# Editing a minibinder against the ATG1a-like kinase

The target is the serine/threonine-protein kinase ATG1a-like from rosids, possibly a single domain of it.

Target sequence: MDATAEMPDAMGIIYKKALTIGTSGAVDEYMENKGSAAASYSKAMLLLSFIIGEAMNLPLKPPFSLAPAVKKQIQSYINHLQSHQCQFLTSAPFPKLSADSPNK

Starting binder: SIEELKEEAEEKFANLIDEYLDFLVDYPKVTREDWRTYVPYLVKLVELRNKLESFSEEELKELLKKINEYKKILEKRKKEVEEEEKEEEEQ

A model of the two together, with the target as the first chain:
């Protein structure tokens, strides 16, 4: 089930913005723009966390709610983004097993 | 013409919705309380945009006024946040 289809139009717009930002972070990570990637992941996680944790408390008519399965999908994606962001913080060099490779 | 008013309103809705999202995401001094305040305004803008095809010419003119009101609300808050950033830089 697509999570976007389970949301009201306005919350769907916020959700799509978060997905777009997360995708931009993945592109930045691939291009080795680690600062931009980390910033994008933080923004996406902020939007997604708001959707699953605070949006239900907004004074909307009708009130916003998410099916538990959709909420779990979004949380799993947040965890995925967080895992990618943490990799930048643990970039200490590893011992090289192939450091003595003759090729250049 | 009513078609010209609809085209103007559609463009202004799209721009203003994007401006609200950019404010919430890109301004570092924006708080979670700002989200609580301004996400409902964003919801209302989207609801009005969805009803655009059903408005009369007079209603479209009122709608354009309401869009301008929502834009002024956002601009006022942006200025407050930018002023807070300047004060912190001076310290």
């Amino acid at each position: 089930m697509d999570a976007t289809a389970e949301m009201p139009d306005a919350m769907g717009i916020i959700y799509k913005k978060a997905l777009t930002i997360g995708t931009s972070g993945a592109v930045d990570e691939y291009m080795e723009n680690k600062g931009s990637a980390a910033a994008s992941y933080s923004k996406a996680m902020l939007l997604l966390s708001f959707i699953i944790g605070e949006a239900m408390n907004l004074p909307l008519k009708p009130p916003f709610s998410l099916a538990p399965a959709v909420k779990k999908q979004i949380q799993s994606y947040i965890n995925h983004l967080q895992s990618h962001q943490c990799q930048f913080l643990t970039s200490a060099p590893f011992p090289k097993l192939s450091a003595d490779s003759p090729n250049k | 013409s009513i078609e010209e008013l609809k085209e103007e309103a559609e463009e202004k809705f799209a721009n203003l919705i994007d401006e609200y999202l950019d404010f919430l995401v890109d301004y570092p001094k924006v708080t979670r309380e700002d989200w609580r305040t301004y996400v409902p305004y964003l919801v209302k803008l989207v609801e009005l945009r969805n009803k655009l095809e059903s408005f009369s010419e007079e209603e479209l003119k009122e709608l354009l006024k309401k869009i301008n009101e929502y834009k002024k609300i956002l601009e006022k808050r942006k200025k407050e946040v930018e002023e807070e950033e300047k004060e912190e830089e001076e310290q």

All structures and outcomes here are computed predictions about the interface, not measurements.

## V39D

What happens when the binder's Val39, in helix 2, becomes aspartate?

Result: V39D ranks far worse than the starting design, which remains the baseline. Valine rests against the target's Ile14, Phe50 and Leu58, whereas the aspartate candidate cannot be placed reliably. Burying a charge in this hydrophobic patch is probably too costly.

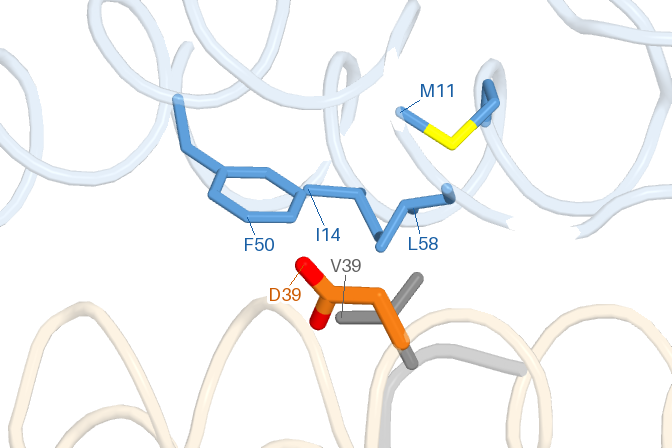
V39D overlaid on the baseline pose, with the old side chain gray, the new one orange, and target Met11, Ile14, Phe50 and Leu58 blue. These views use one predicted model apiece and draw its polar contacts as dashes; the discussion ignores those that don't recur across predictions.

## D22R

Does reversing a charge in the binder's helix 1 matter?

Result: D22R ranks about the same, so the baseline stays. Asp22 forms a salt bridge with target Lys17, while arginine finds no lasting partner, suggesting that this bridge is dispensable.

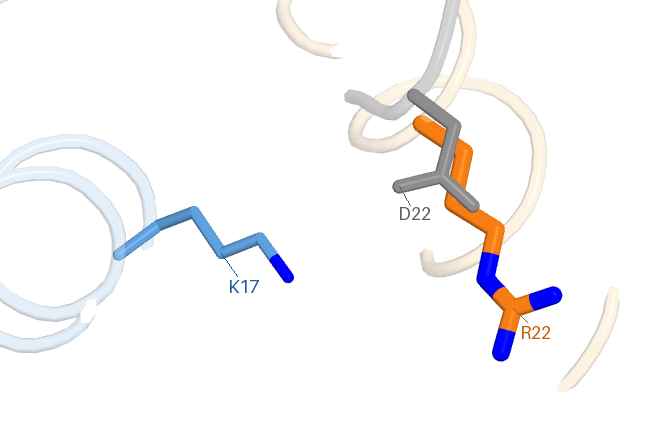
D22R beside target Lys17.

## N50D

How does an acid fare in place of the binder's Asn50, in helix 2?

Result: N50D leaves the ranking essentially unchanged and is not kept. A hydrogen bond to target Asp9 gives way to neighbouring negative charges, whose repulsion may be softened by solvent.

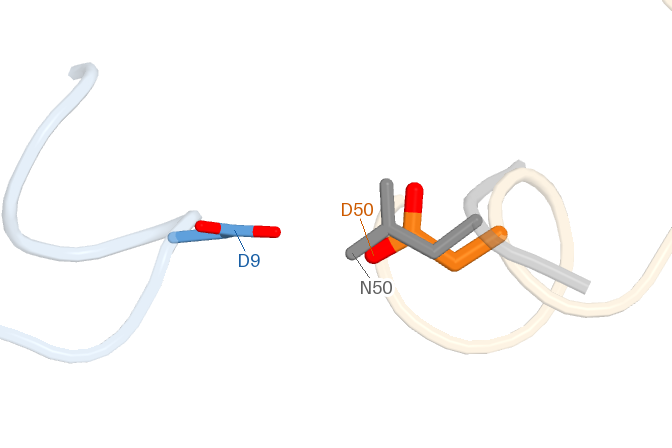
N50D beside target Asp9.

## V46R

What if the binder's Val46, in helix 2, becomes arginine?

Result: The modelled interface deteriorates with V46R, and the edit is dropped. Valine lies against target Asp9, Ala10 and Ile13. Arginine keeps the latter two and forms a salt bridge with Asp9, but binder Leu21 loses target Ile14. The bridge may not repay the disturbed packing.

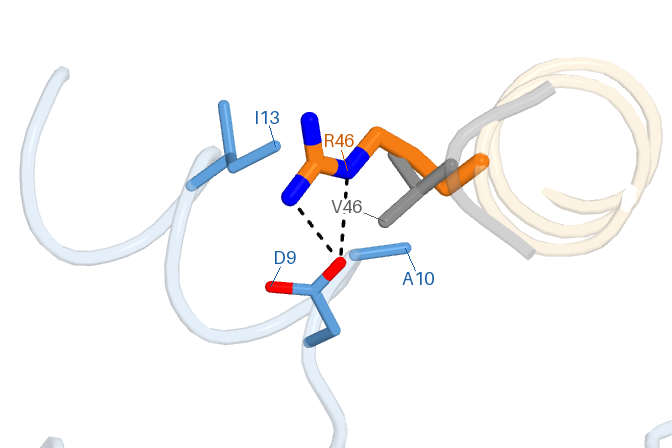
V46R with target Asp9, Ala10 and Ile13.

## L21V

What does shortening the binder's Leu21, in helix 1, do?

Result: L21V ranks level with the baseline and is set aside. The side chain trades target Ile14 for Ile13, and binder Val25 gains a backbone hydrogen bond to target Lys43. One hydrophobic contact seems to substitute for the other.

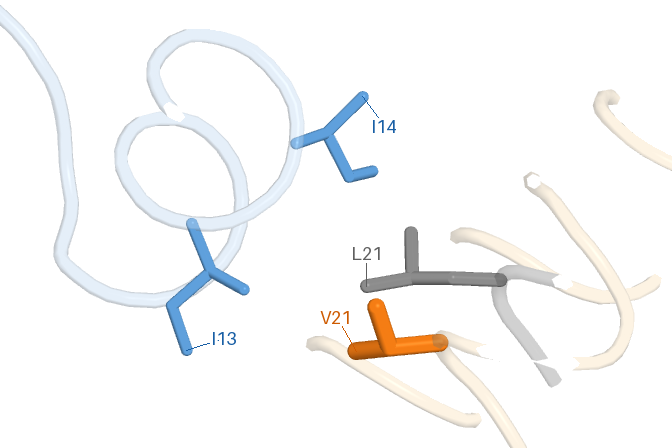
L21V with target Ile13 and Ile14.

## D22E + R32L + V39N + V43L

How do these edits across binder helices 1 and 2 combine?

Result: The candidate ranks far worse and is discarded. In the baseline, binder Asp22 and Arg32 form salt bridges with target Lys17 and Glu54, Val39 sits in the hydrophobic patch, and Val43 meets target Ala10 and Leu60. Afterwards, no dependable arrangement of the complex emerges. A polar residue at 39 is a plausible cause, given V39D, but its effect is not isolated.

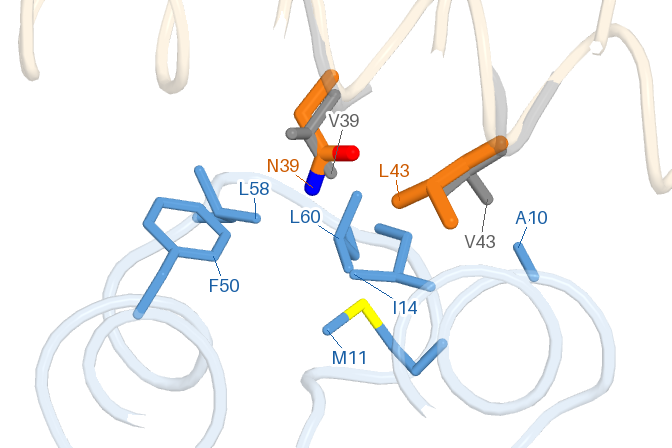
V43L + V39N overlaid on the baseline pose, with target Ala10, Met11, Ile14, Phe50, Leu58 and Leu60.

## V25I + D26E + L42R + V46I

What follows when conservative swaps accompany an arginine in binder helix 2?

Result: This set is predicted to destabilize the complex greatly and is not adopted. Beforehand, binder Val25 touches target Ile21, Lys43 and Leu47, and binder Asp26 pairs with that lysine. Binder Leu42 covers target Ile14, with binder Val46 a turn away. The candidate's placement is uncertain. Putting a charge against Ile14 is the likeliest problem, though the other edits may contribute.

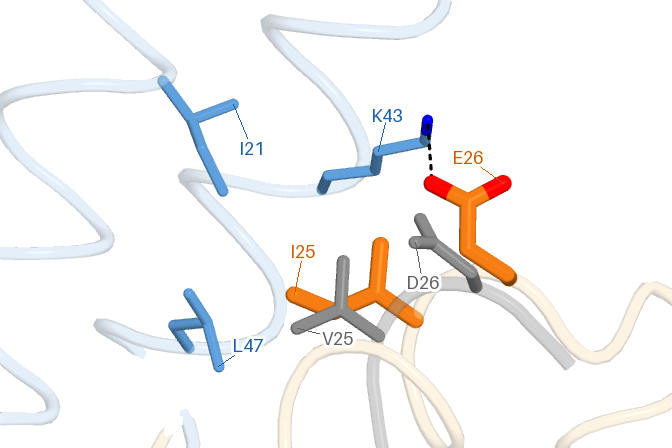
V25I + D26E with target Ile21, Lys43 and Leu47.

## Y27N

Does replacing the binder's Tyr27, in the loop after helix 1, change anything?

Result: Y27N ranks better and becomes the baseline. Neither residue makes a persistent target contact, and binder Val39 loses its contact with target Ile14. The contacts do not explain the gain.

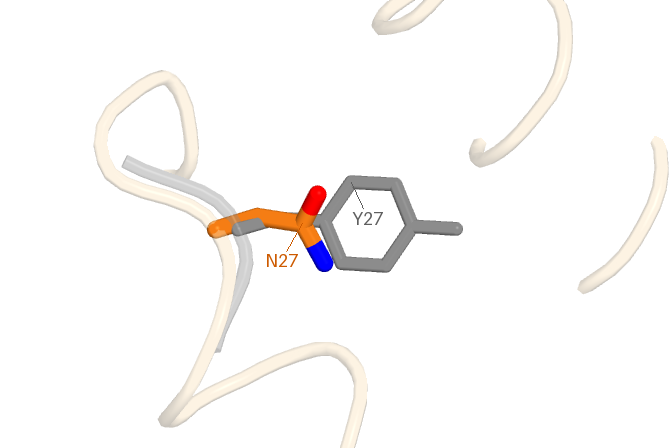
Y27N, with no target residue near enough to draw.

## N50L

How does leucine fare at binder position 50?

Result: N50L ranks worse, so asparagine stays. Leucine leans on target Asp9 but cannot hydrogen-bond to it as asparagine does. Since aspartate is tolerated here, polarity may matter more than that particular bond.

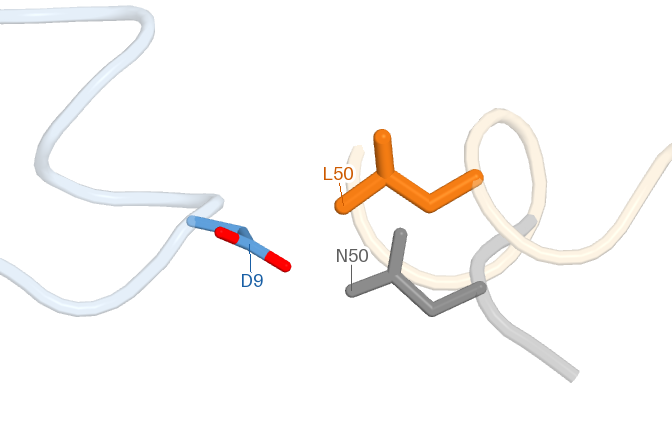
N50L beside target Asp9.

## W35V

What if the binder's Trp35, in helix 2, becomes valine?

Result: W35V is predicted to destabilize the complex, and tryptophan is retained. Its ring spans target Leu46, Leu47 and Phe50, while valine misses Leu47. The salt bridges from binder Asp22 and Asp26 to target Lys17 and Lys43 also disappear, so the large ring may help seat helix 1 as well.

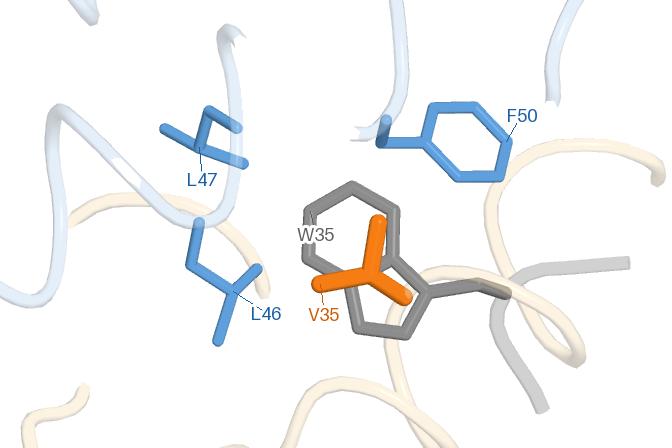
W35V with target Leu46, Leu47 and Phe50.

## D22N + K29S + R36I + E53D

What comes of replacing these charged binder residues together?

Result: The modelled interface improves, and all four edits enter the baseline. Binder Asn22 hydrogen-bonds to target Lys17 in place of the salt bridge. In helix 2, Arg36 grazes target Asn57 and Leu58, whereas Ile36 lightly brushes target Phe50, Glu54 and Leu58. Binder positions 29, in the loop, and 53, in helix 2, hold no consistent contact before or after. Isoleucine may suit its largely hydrophobic surroundings, but no single edit can be credited.

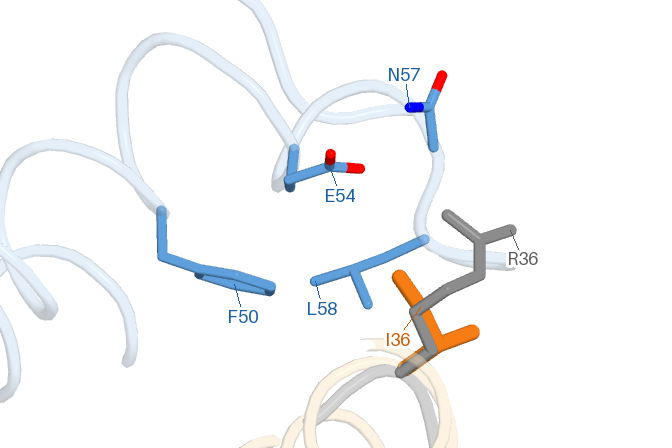
R36I with target Phe50, Glu54, Asn57 and Leu58.

## P40T

What happens when threonine replaces the binder's Pro40, within helix 2?

Result: P40T is predicted to stabilize the complex and is carried forward. Proline contacts target Leu58 and Pro59. Threonine keeps only Pro59, while binder Ile36 settles against target Phe50. Removing proline's backbone constraint may let the helix fit the patch more closely.

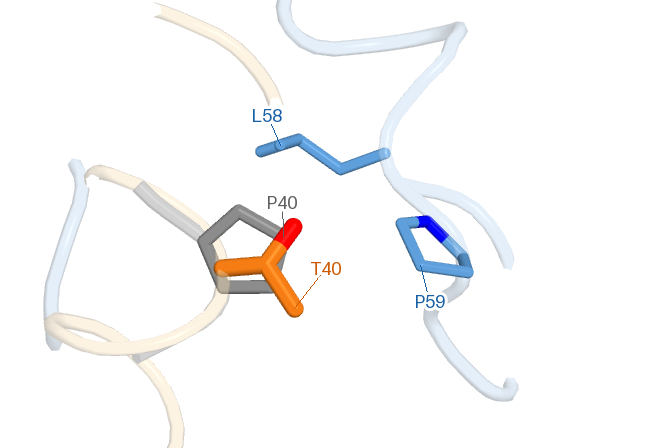
P40T with target Leu58 and Pro59.

## I36R + V43I + L48P + D53E

How does binder helix 2 respond to two reversions and two new edits?

Result: The candidate ranks worse, leaving the baseline in place. Arg36 keeps target Leu58 but loses Phe50, while Ile43 adds target Met11 to Ala10 and Leu60. Binder Val39 and Thr40 lose target Leu58 and Pro59, respectively. Binder positions 48 and 53 have no regular target partner either way. Thinner packing or a helix strained by Pro48 could be responsible.

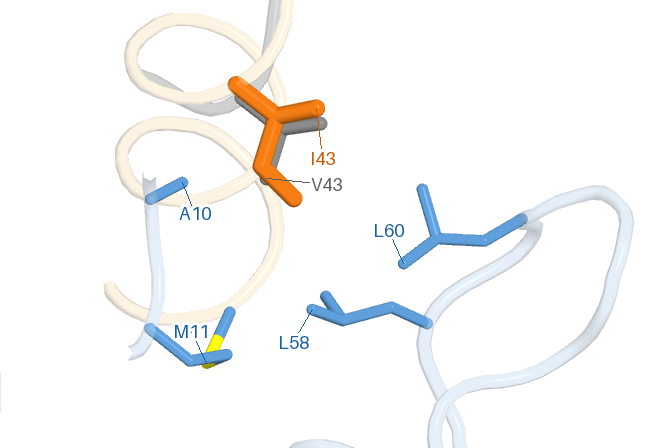
V43I with target Ala10, Met11, Leu58 and Leu60.

## V46A + L63M + N68K + E90A

What does trimming binder Val46 do alongside edits in helix 3?

Result: The ranking holds about steady, and the edits are not kept. Ala46 retains target Ala10 but gives up Asp9 and Ile13, and binder Leu42 switches from target Ile14 to Ala10. The helix 3 positions make no sustained target contact in either form. A smaller residue at 46 appears tolerable in this combination.

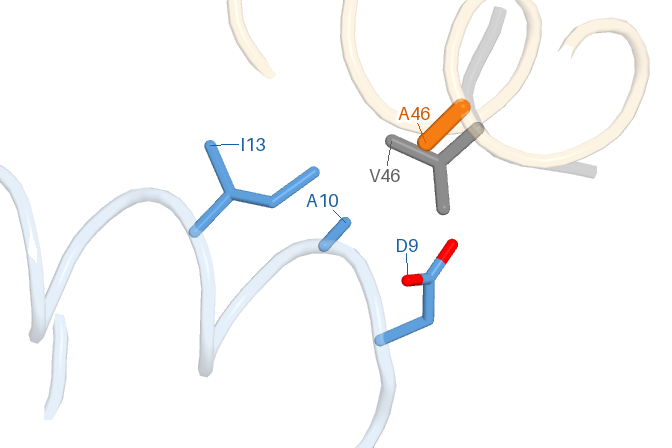
V46A with target Asp9, Ala10 and Ile13.

## L21A + I36L + V39M + N50D

What if several hydrophobic binder residues change shape while Asn50 becomes aspartate?

Result: The modelled interface deteriorates sharply, and the baseline stands. Binder position 21 loses target Ile14 but keeps Lys17, and position 36 leaves target Phe50 and Leu58 for Asn57. Binder Met39 gains target Ala10 and Met11 but loses Phe50, and Asp50 puts a like charge beside target Asp9 instead of a hydrogen bond.

The whole binder shifts. Its Leu24, Val25 and Leu42 pick up target Ile14, Lys17 and Ala10, respectively, but its Val25 and Asp26 lose target Lys43, and its Trp35 loses target Leu46. Shape probably matters as well as hydrophobicity, although the individual effects cannot be separated.

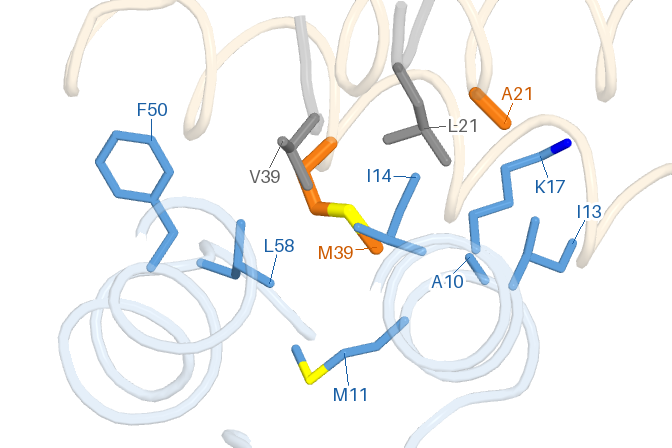
V39M + L21A with target Ala10, Met11, Ile13, Ile14, Lys17, Phe50 and Leu58.

## A14E + I17A + L63F + E88A

Do these edits in binder helices 1 and 3 make a difference?

Result: The candidate ranks much like the baseline and does not replace it. Binder position 17 only skims target Ile13 before and after, and the other edited positions form no lasting contacts. Binder Phe13 takes over from binder Val46 against target Ile13, perhaps an even exchange.

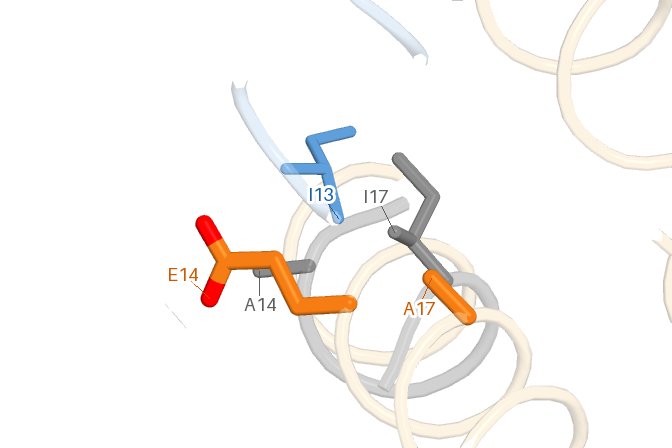
I17A + A14E with target Ile13.

## D22N + Y27N + K29S + R36I + P40T + E53D

The best design overall is the baseline reached with P40T. It carries these six edits and ranks far better than the start, with a confidently predicted interface.

Final binder: SIEELKEEAEEKFANLIDEYLNFLVDNPSVTREDWITYVTYLVKLVELRNKLDSFSEEELKELLKKINEYKKILEKRKKEVEEEEKEEEEQ

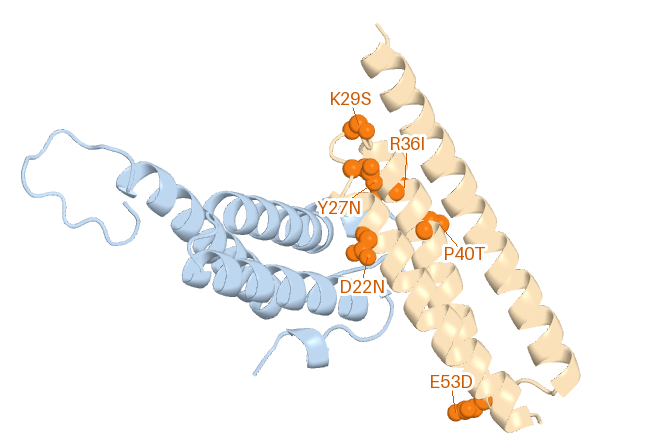
The final complex, with the target pale blue, the binder pale orange, and side chains that differ from the start as orange spheres.

## What does this target want from a binder?

The predictions favor a closely fitted hydrophobic face on helix 2. A large aromatic residue, binder Trp35, covers target Leu46, Leu47 and Phe50. Compact Val39 fits target Ile14, Phe50 and Leu58, flanked by the binder's Ile36, Leu42 and, from helix 1, Leu21. Binder Val43 and Val46 extend this face around target Ala10, and binder Val25 meets target Lys43 and Leu47. Threonine is preferred to proline at binder position 40, and asparagine to tyrosine at 27.

Around the rim, binder Asp18 and Asn22 engage target Lys17, Asp26 pairs with target Lys43, and Arg32 with target Glu54. Position 22 appears not to need a negative charge, and the other pairings are not tested alone. A polar residue is favored at binder position 50, beside target Asp9.

The predictions argue against aspartate at binder position 39, arginine at 46, leucine at 50 and shrinking Trp35. Less certainly, because they appear only in combinations, asparagine at 39, arginine at 42, proline at 48 and reshaping several central hydrophobic residues at once are also best avoided.